# Mutating a helical minibinder against an ArsR-family regulator

The starting design was a 94-residue minibinder that lay with its fourth helix across an ArsR-family DNA-binding transcriptional regulator from Jiangella alkaliphila. All structures and outcomes here were computed predictions, with nothing measured in a lab.

Target: MYRHGMTLTATISHAEAVTRLGRALADETRTQILLALREAPAIPSDLADALGVSRQVMSNQLACLRGCDLVAAVREGRHTWYRLSDDHIAHALDELLRVTLFVDPGCCSTEGCTCS

Starting binder: GERARLYRRKARLARRFAREHPRFRPTGLELAALADAIADRYELIQDDSEAALFASGGGALLAQLEFAAQDAYDKFPDDPVLDDFLDEFLRDIQ

The two are predicted to dock like this:
């Protein structure tokens, strides 16, 4: 029950928190945004251009990430700059990339995943 | 609450801007409509915070407002009338 020095209740709440992050990362565009912001702060128009999405799509995705507290916005003159909210997010993305090097590319695809 | 009144003031500011500057009328009217929509959402929630706005699904309205403001900056580069308006209009959005 206490594998990480935590109660069962704390383990359930940690699962919920990690699942929320997983839902945010389940969209390829949101993940690309987070990876881009891991490299440097950016403005929405540059992100939209770099990822090949419309500015409206980018604005909506940044709002989602901001509402999840994964990115922060700072207005500077005529531009709003976005960055990752915390360095721990960048470190988590680093570790996730290391893990994905060993995962079967076909596992948990949008279609046909039968992880049971 | 305080956030609803803030966005009502922004809507009034944007409508005055549209009336006083015909070249910006579509921009001003769009920003005013979005500001009123955000105010409507704040009037429905009890928590007067941006986090509560996002939890209620109103974050999309804020994204649309910020997008429209940035679009205006891009359409009218080097226009001090627009810059003065947007500096005031966007104050306290965070």
């Amino acid at each position: 029950m206490y594998r990480h020095g935590m109660t069962l209740t704390a383990t359930i709440s940690h699962a919920e928190a990690v699942t929320r992050l997983g839902r945010a990362l389940a969209d390829e565009t949101r993940t690309q945004i987070l990876l881009a912001l891991r490299e440097a702060p950016a403005i929405p128009s540059d992100l939209a251009d770099a990822l090949g999405v419309s500015r409206q799509v980018m604005s909506n995705q940044l709002a989602c990430l901001r509402g999840c507290d994964l990115v922060a916005a700072v207005r500077e003159g005529r531009h709003t700059w976005y960055r990752l909210s915390d360095d721990h997010i960048a470190h988590a993305l680093d570790e996730l990339l290391r893990v994905t090097l060993f995962v079967d590319p076909g596992c948990c695809s949008t279609e046909g995943c039968t992880c049971s | 609450g305080e956030r609803a009144r803030l966005y009502r003031r922004k809507a009034r500011l944007a409508r005055r801007f549209a009336r006083e500057h015909p070249r910006f009328r579509p921009t001003g009217l769009e920003l005013a409509a979005l500001a009123d929509a955000i105010a409507d959402r704040y009037e429905l929630i009890q928590d007067d915070s941006e986090a509560a706005l996002f939890a209620s699904g109103g974050g999309a309205l804020l994204a649309q407002l910020e997008f429209a403001a940035q679009d205006a900056y891009d359409k009218f580069p080097d226009d001090p009338v627009l810059d003065d308006f947007l500096d005031e209009f966007l104050r306290d959005i965070q």

Residues below belong to the binder unless marked as the target's. Along helix 4, A63 and F67 met target S59, while E66 and D74 formed salt bridges with target R66 and R55, respectively. From helix 3, E50 paired with target R66 and F54 covered target A63, R66 and G67. Q70, Y73, F76 and D83 gathered around R78 in a target loop, and L90 leaned on target R75.

Each step was compared with the reference, meaning the best design up to that point.

## Step 1: A52S, A63D, Y73A, Q94R

A63 had a backbone hydrogen bond with target S59, and Y73 lay against target R78. A52 had no lasting contact, and terminal Q94 only grazed the target. These mutations produced looser predicted binding than the reference and were dropped. No reliable pose emerged. A carboxylate crowded against the target helix or the missing ring at 73 could have been responsible.

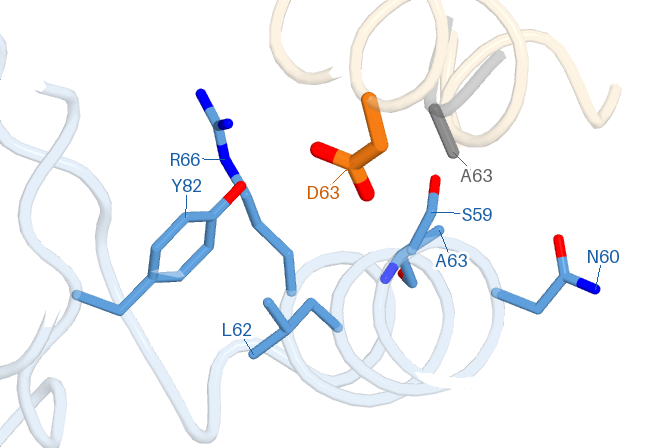
A63D near target S59, L62 and A63, with the old side chain gray, the new one orange and target residues blue. In every panel, a dashed line is a polar contact in that particular model; the text counts only contacts that most of the models share.

## Step 2: F67L, Q94L

F67 rested on target R55, Q56 and S59, while Q94 brushed target R66 and A73 through R75. Under these mutations, predicted binding was better, and both were kept. L67 retained target R55 and Q56, and L94 settled against target R75. E66 exchanged its salt bridge for packing on target Y82. Leucine may have fitted more easily at 67 or anchored the tail, but the effects were not separated.

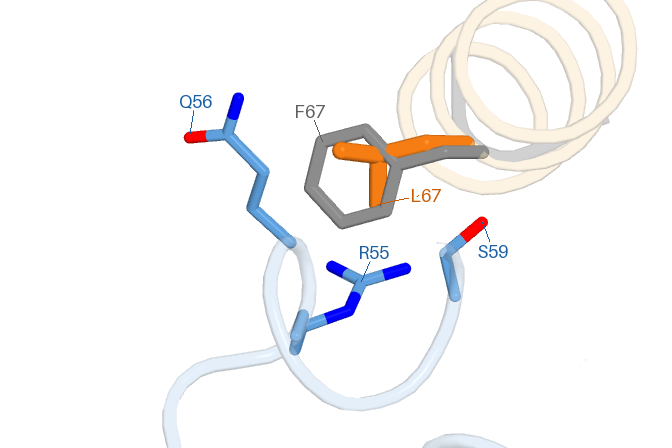
F67L beside target R55, Q56 and S59.

## Step 3: A63N, F76P

A63 sat against target S59, and loop residue F76 shared a backbone hydrogen bond with target R78. The pair weakened modelled binding and was discarded. The binder's placement became uncertain, perhaps because 63 disfavored polar groups or proline distorted the loop.

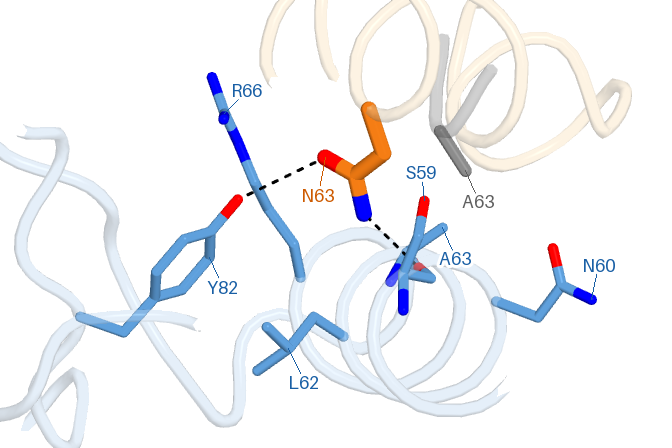
A63N among target S59, N60, L62 and A63.

## Step 4: E66M, Y73F

On helix 4, E66 hydrogen-bonded to target Y82, and Y73 to target R75 and R78. The mutations gave roughly equivalent predicted binding, so the reference stood. M66 leaned on target T80, while F73 packed against both arginines and kept the backbone bond with target R78. New packing may have offset the lost polar contacts.

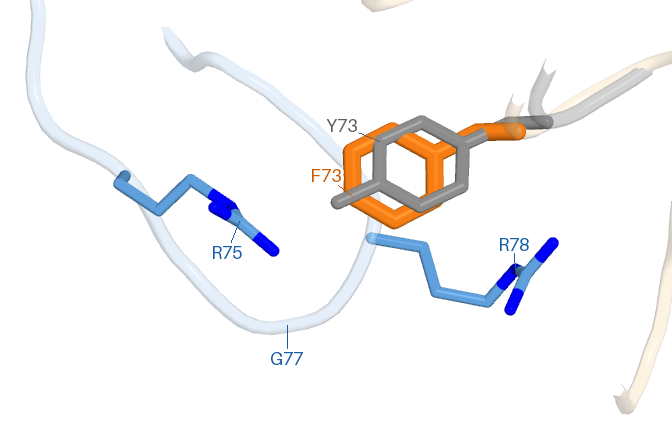
Y73F beside target R75, G77 and R78.

## Step 5: F54H, D83E

F54 covered target R66 and G67, and D83 on helix 5 paired with target R78. With these mutations, computed binding was worse, and neither was retained. Lacking a dependable pose, the cause stayed open: histidine is more polar than phenylalanine, and glutamate's extra length might have misplaced the charge.

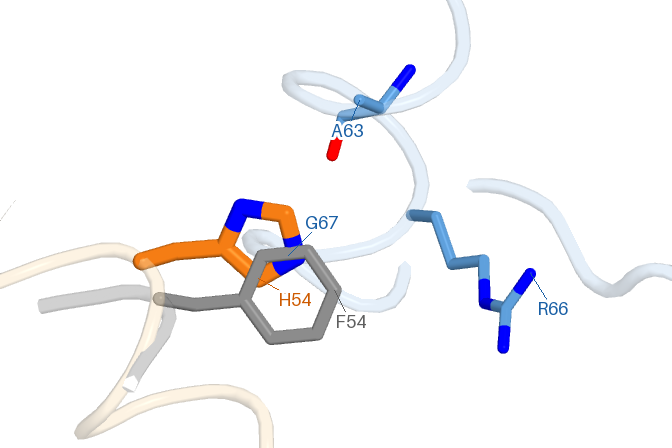
F54H beside target A63, R66 and G67.

## Step 6: A63I

A63 offered only a methyl side chain to target S59, alongside its backbone hydrogen bond. Isoleucine strengthened predicted binding and joined the reference. I63 reached target S59, L62 and A63, and E66 regained its salt bridge with target R66, although Y73 and F76 lost their backbone bonds with target R78. This lone mutation earned the credit, probably by filling nonpolar space that alanine had left empty.

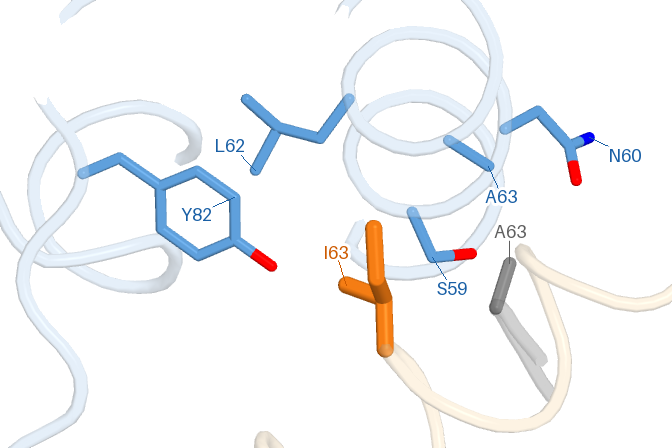
A63I among target S59, L62, A63 and Y82.

## Step 7: E50R, F54M, I63L, E66Q

E50 and E66 both formed salt bridges with target R66, while F54 and I63 lay along the same target helix. Against the reference, the set produced far looser predicted binding and was rejected. No convincing pose remained. Removing both acids and adding a positive charge near an arginine plausibly hurt, though the reshaped hydrophobic side chains could also have contributed.

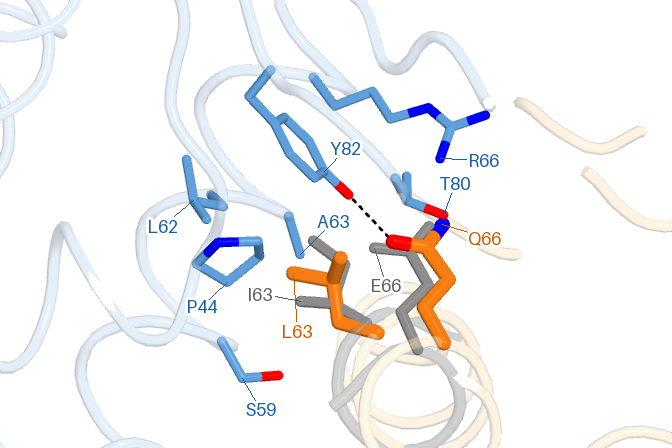
I63L and E66Q near target S59, L62, R66 and Y82.

## Step 8: L67A, Y73F

L67 nestled against target P44, S45 and R55, and Y73 against target R78. Under this pair, modelled binding was much worse, so the reference held. A67 made no lasting contact, whereas F73 stayed on target R78. Since Y73F had appeared tolerable in step 4, the lost leucine packing was the likelier cause.

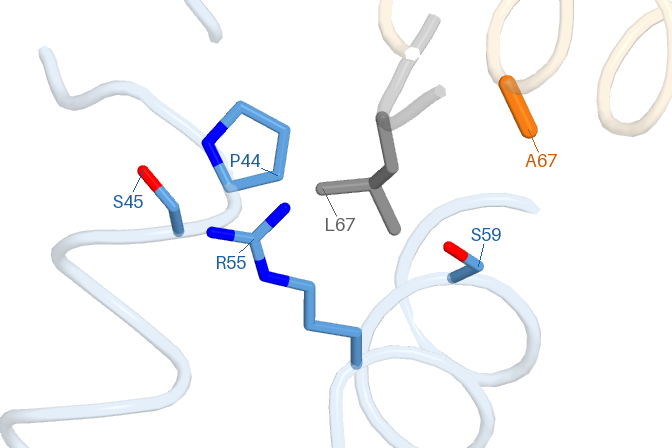
L67A beside target P44, S45, R55 and S59.

## Step 9: I63F, E66Q, Y73F, D83N

I63 touched target S59, L62 and A63, E66 engaged target R66, T80 and Y82, and Y73 and D83 held target R78. The mutations greatly weakened predicted binding and were dropped. The complex could not be modelled with confidence. Neutralizing acids that faced arginines was one plausible cause, and extra bulk at 63 another.

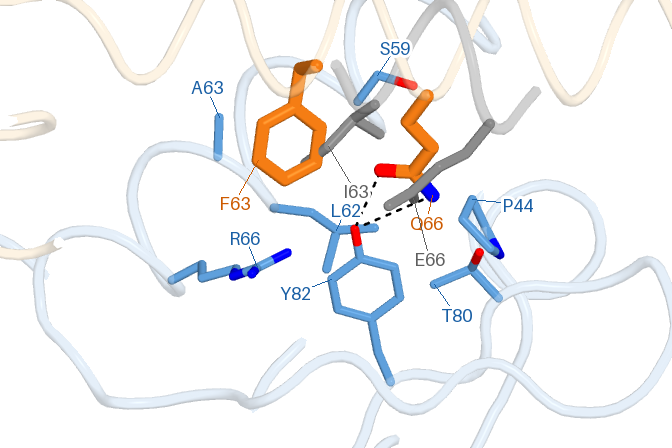
I63F and E66Q near target L62, R66, T80 and Y82.

## Step 10: L62V, I63N

L62 only skimmed target R66, while I63 pressed against target S59, L62 and A63. This pair gave far looser computed binding than the reference and was set aside. As with N63 in step 3, no trustworthy pose appeared, suggesting that a polar amide suited this nonpolar spot poorly.

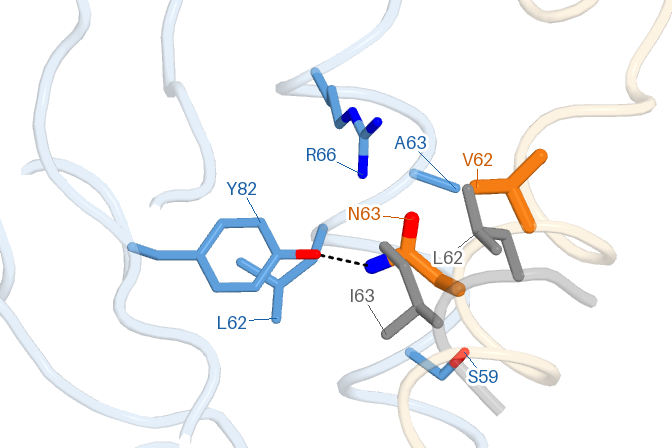
I63N and L62V near target S59, L62, A63 and R66.

## Step 11: E66W

E66 paired with target R66, touched target T80 and hydrogen-bonded to target Y82. With tryptophan there, predicted binding was far worse, so glutamate stayed. The binder had no clear placement. Methionine had been tolerated in step 4, on an earlier reference, so the bulky ring probably added to any cost of losing the charge.

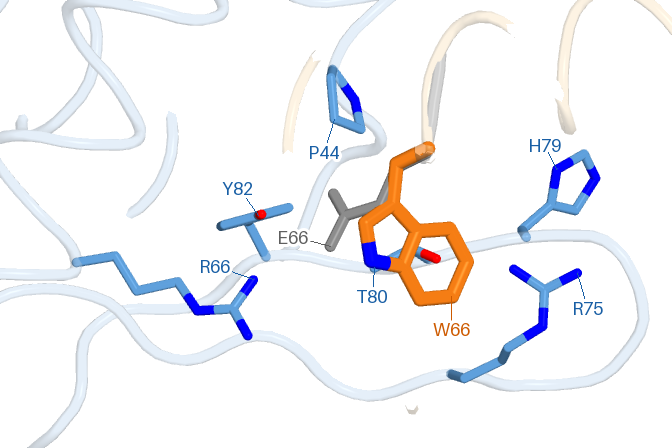
E66W laid onto the earlier design's pose, near target R66, R75, T80 and Y82.

## Step 12: F54A, I63M, D83E, L94Y

F54 and I63 both touched target A63, D83 paired with target R78, and L94 grazed target R75 and T80. These mutations sharply weakened modelled binding and were discarded. No reliable pose showed why, though removing the F54 ring while reshaping 63 may have undone their shared hydrophobic patch.

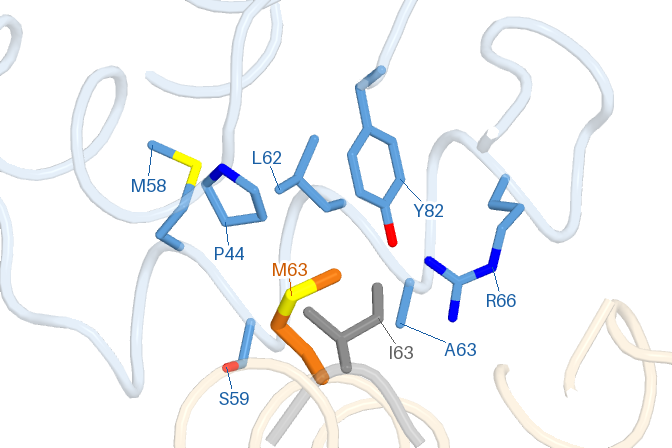
I63M among target P44, S59, L62 and A63.

## Step 13: A60K, D71A

On helix 4, A60 touched target N60, and D71 formed a salt bridge with target R55. The pair produced looser predicted binding, leaving the reference in place. K60 only brushed the target, and A71 lost steady contact. The missing salt bridge was a likely cost, and lysine may also have been unwelcome on this arginine-rich surface.

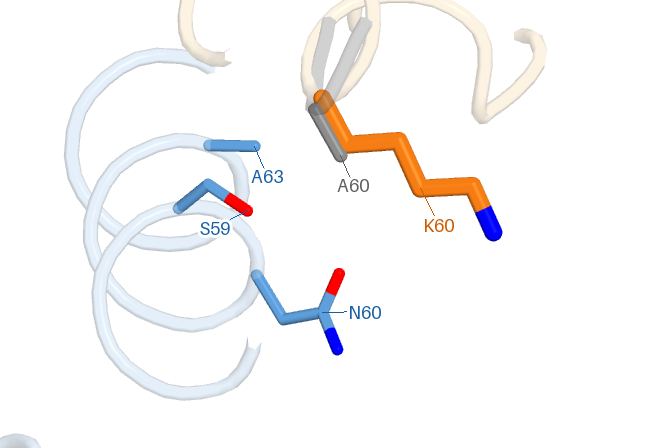
A60K beside target S59, N60 and A63.

## Step 14: E50S, L62I

E50 formed a salt bridge with target R66, which L62 scarcely reached. Under these mutations, computed binding was better, and both were carried forward. S50 made no stable contact and I62 stayed peripheral, but I63 traded target L62 for target P44 and Y82, and A60 reached target S59. The mutated residues' own contacts did not explain the gain, which may have come from a small shift of helix 4.

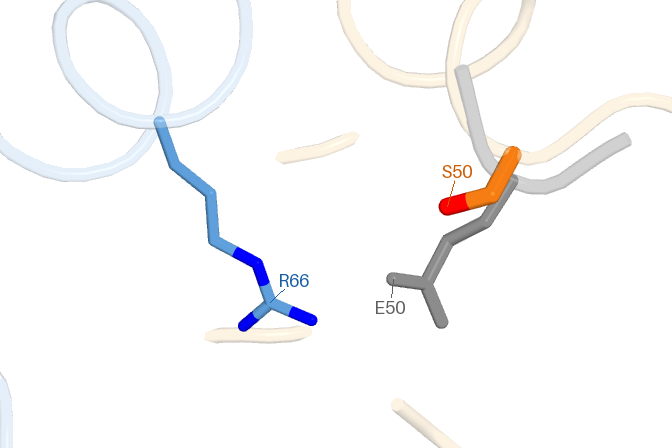
E50S beside target R66.

## Step 15: Q46G, F76Y, D78R, L94D

Among these loop residues, Q46 had no steady partner, F76 shared a backbone bond with target R78, D78 grazed that arginine, and L94 lay on target A73, V74 and R75. The set strengthened predicted binding and became the reference. D94 made backbone hydrogen bonds with target R66 and R75, while the other mutated positions behaved as before. Target R75 also gained a salt bridge from E66 and packing from I93. A rearranged tail may therefore have helped, although L94D was not tested alone.

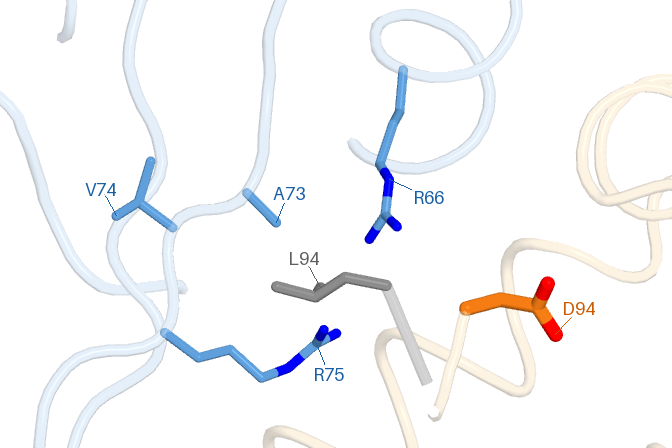
L94D near target R66, A73, V74 and R75.

## Step 16: F54E, Q64N

F54 spanned target A63, R66 and G67, and Q64 on helix 4 lightly touched target S59. Compared with the reference, the pair gave looser modelled binding and was dropped. N64 hydrogen-bonded to target S59, but E54 retained only target G67 and formed no salt bridge. The ring's broad coverage apparently mattered more than a complementary charge.

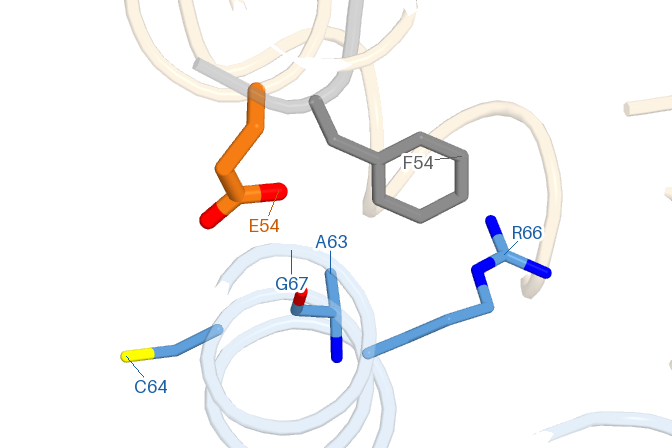
F54E beside target A63, C64, R66 and G67.

## Step 17: L67F, Y73L, P77E, D94Q

L67 sat against target P44, S45 and R55. Backbone bonds linked Y73 and P77 to target R78, and D94 to target R66 and R75. Under these mutations, predicted binding was far worse, and none was kept. F67 additionally reached target M58, but positions 73, 76 and 77 lost their bonds with target R78, and positions 66, 93 and 94 let go of target R75. Those losses probably outweighed the extra packing.

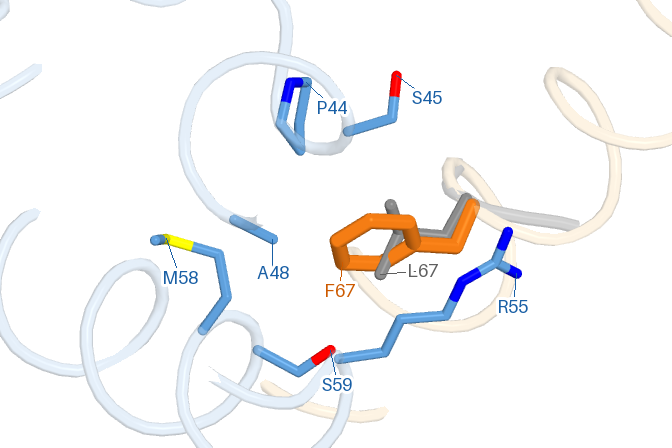
L67F among target P44, S45, R55 and M58.

## Step 18: G59D, Y73N, Y76E, D94E

G59 on helix 4 just reached target A63, Y73 and Y76 held target R78, and D94 bonded with target R66 and R75. The mutations greatly weakened computed binding and were rejected. The pose was unresolved. Removing the aromatic rings near target R78, or forcing aspartate into glycine's space, might have been responsible.

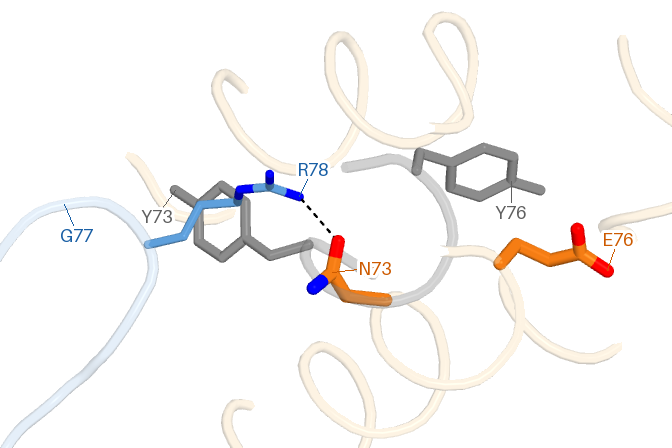
Y73N and Y76E beside target G77 and R78.

## Step 19: I63F, E66Q, L67F, R78D

I63 and L67 supplied central packing, E66 bridged target R66 and R75, and binder R78 grazed target R78. The set produced looser predicted binding than the reference and was not adopted. Both phenylalanines touched more of the target, and Q66 kept its hydrogen bond to target Y82 but lost the salt bridges. Broader contact apparently could not make up for the charge, though the rings may have carried their own cost.

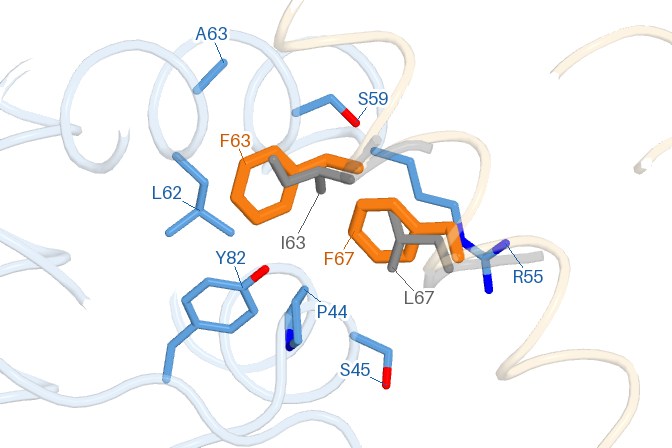
I63F and L67F near target P44, R55, S59, L62 and Y82.

## The resulting design

The best design came from step 15. It carried Q46G, E50S, L62I, A63I, F67L, F76Y, D78R and Q94D relative to the start, with far better predicted binding and a confidently modelled interface.

Final binder: GERARLYRRKARLARRFAREHPRFRPTGLELAALADAIADRYELIGDDSSAALFASGGGALIIQLELAAQDAYDKYPRDPVLDDFLDEFLRDID

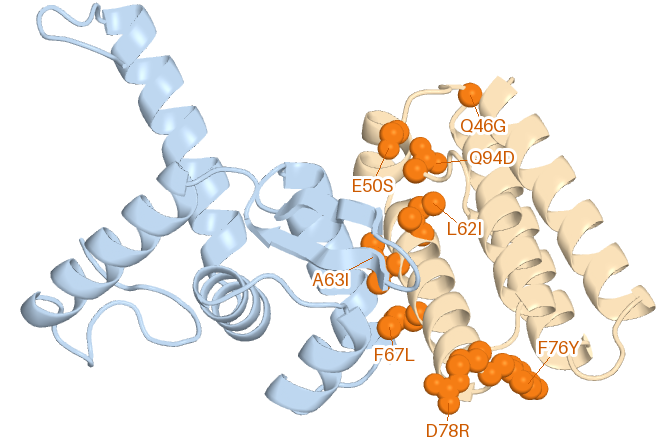
The final complex, with the target pale blue, the binder pale orange and side chains that differ from the start as orange spheres.

## What this target wanted from a binder

The predictions favored well-sized hydrophobic side chains at the center: isoleucine at 63 against target S59, L62 and A63, leucine at 67 against target P44, S45 and R55, and phenylalanine at 54 over target A63, R66 and G67. Only A63I was isolated as a gain.

Around that center, they favored acids placed to meet arginines: E66 for target R66 and R75, D71 for target R55, and D83 for target R78. An aromatic ring at 73 and backbone bonds involving 76, 77 and 94 completed the interface, while the E50 salt bridge was dispensable.

The predictions argued against tryptophan at 66 and, on evidence from combined mutations, against polar residues at 54 or 63, alanine or phenylalanine at 67, losing the ring at 73, and removing the acids that held the target's arginines.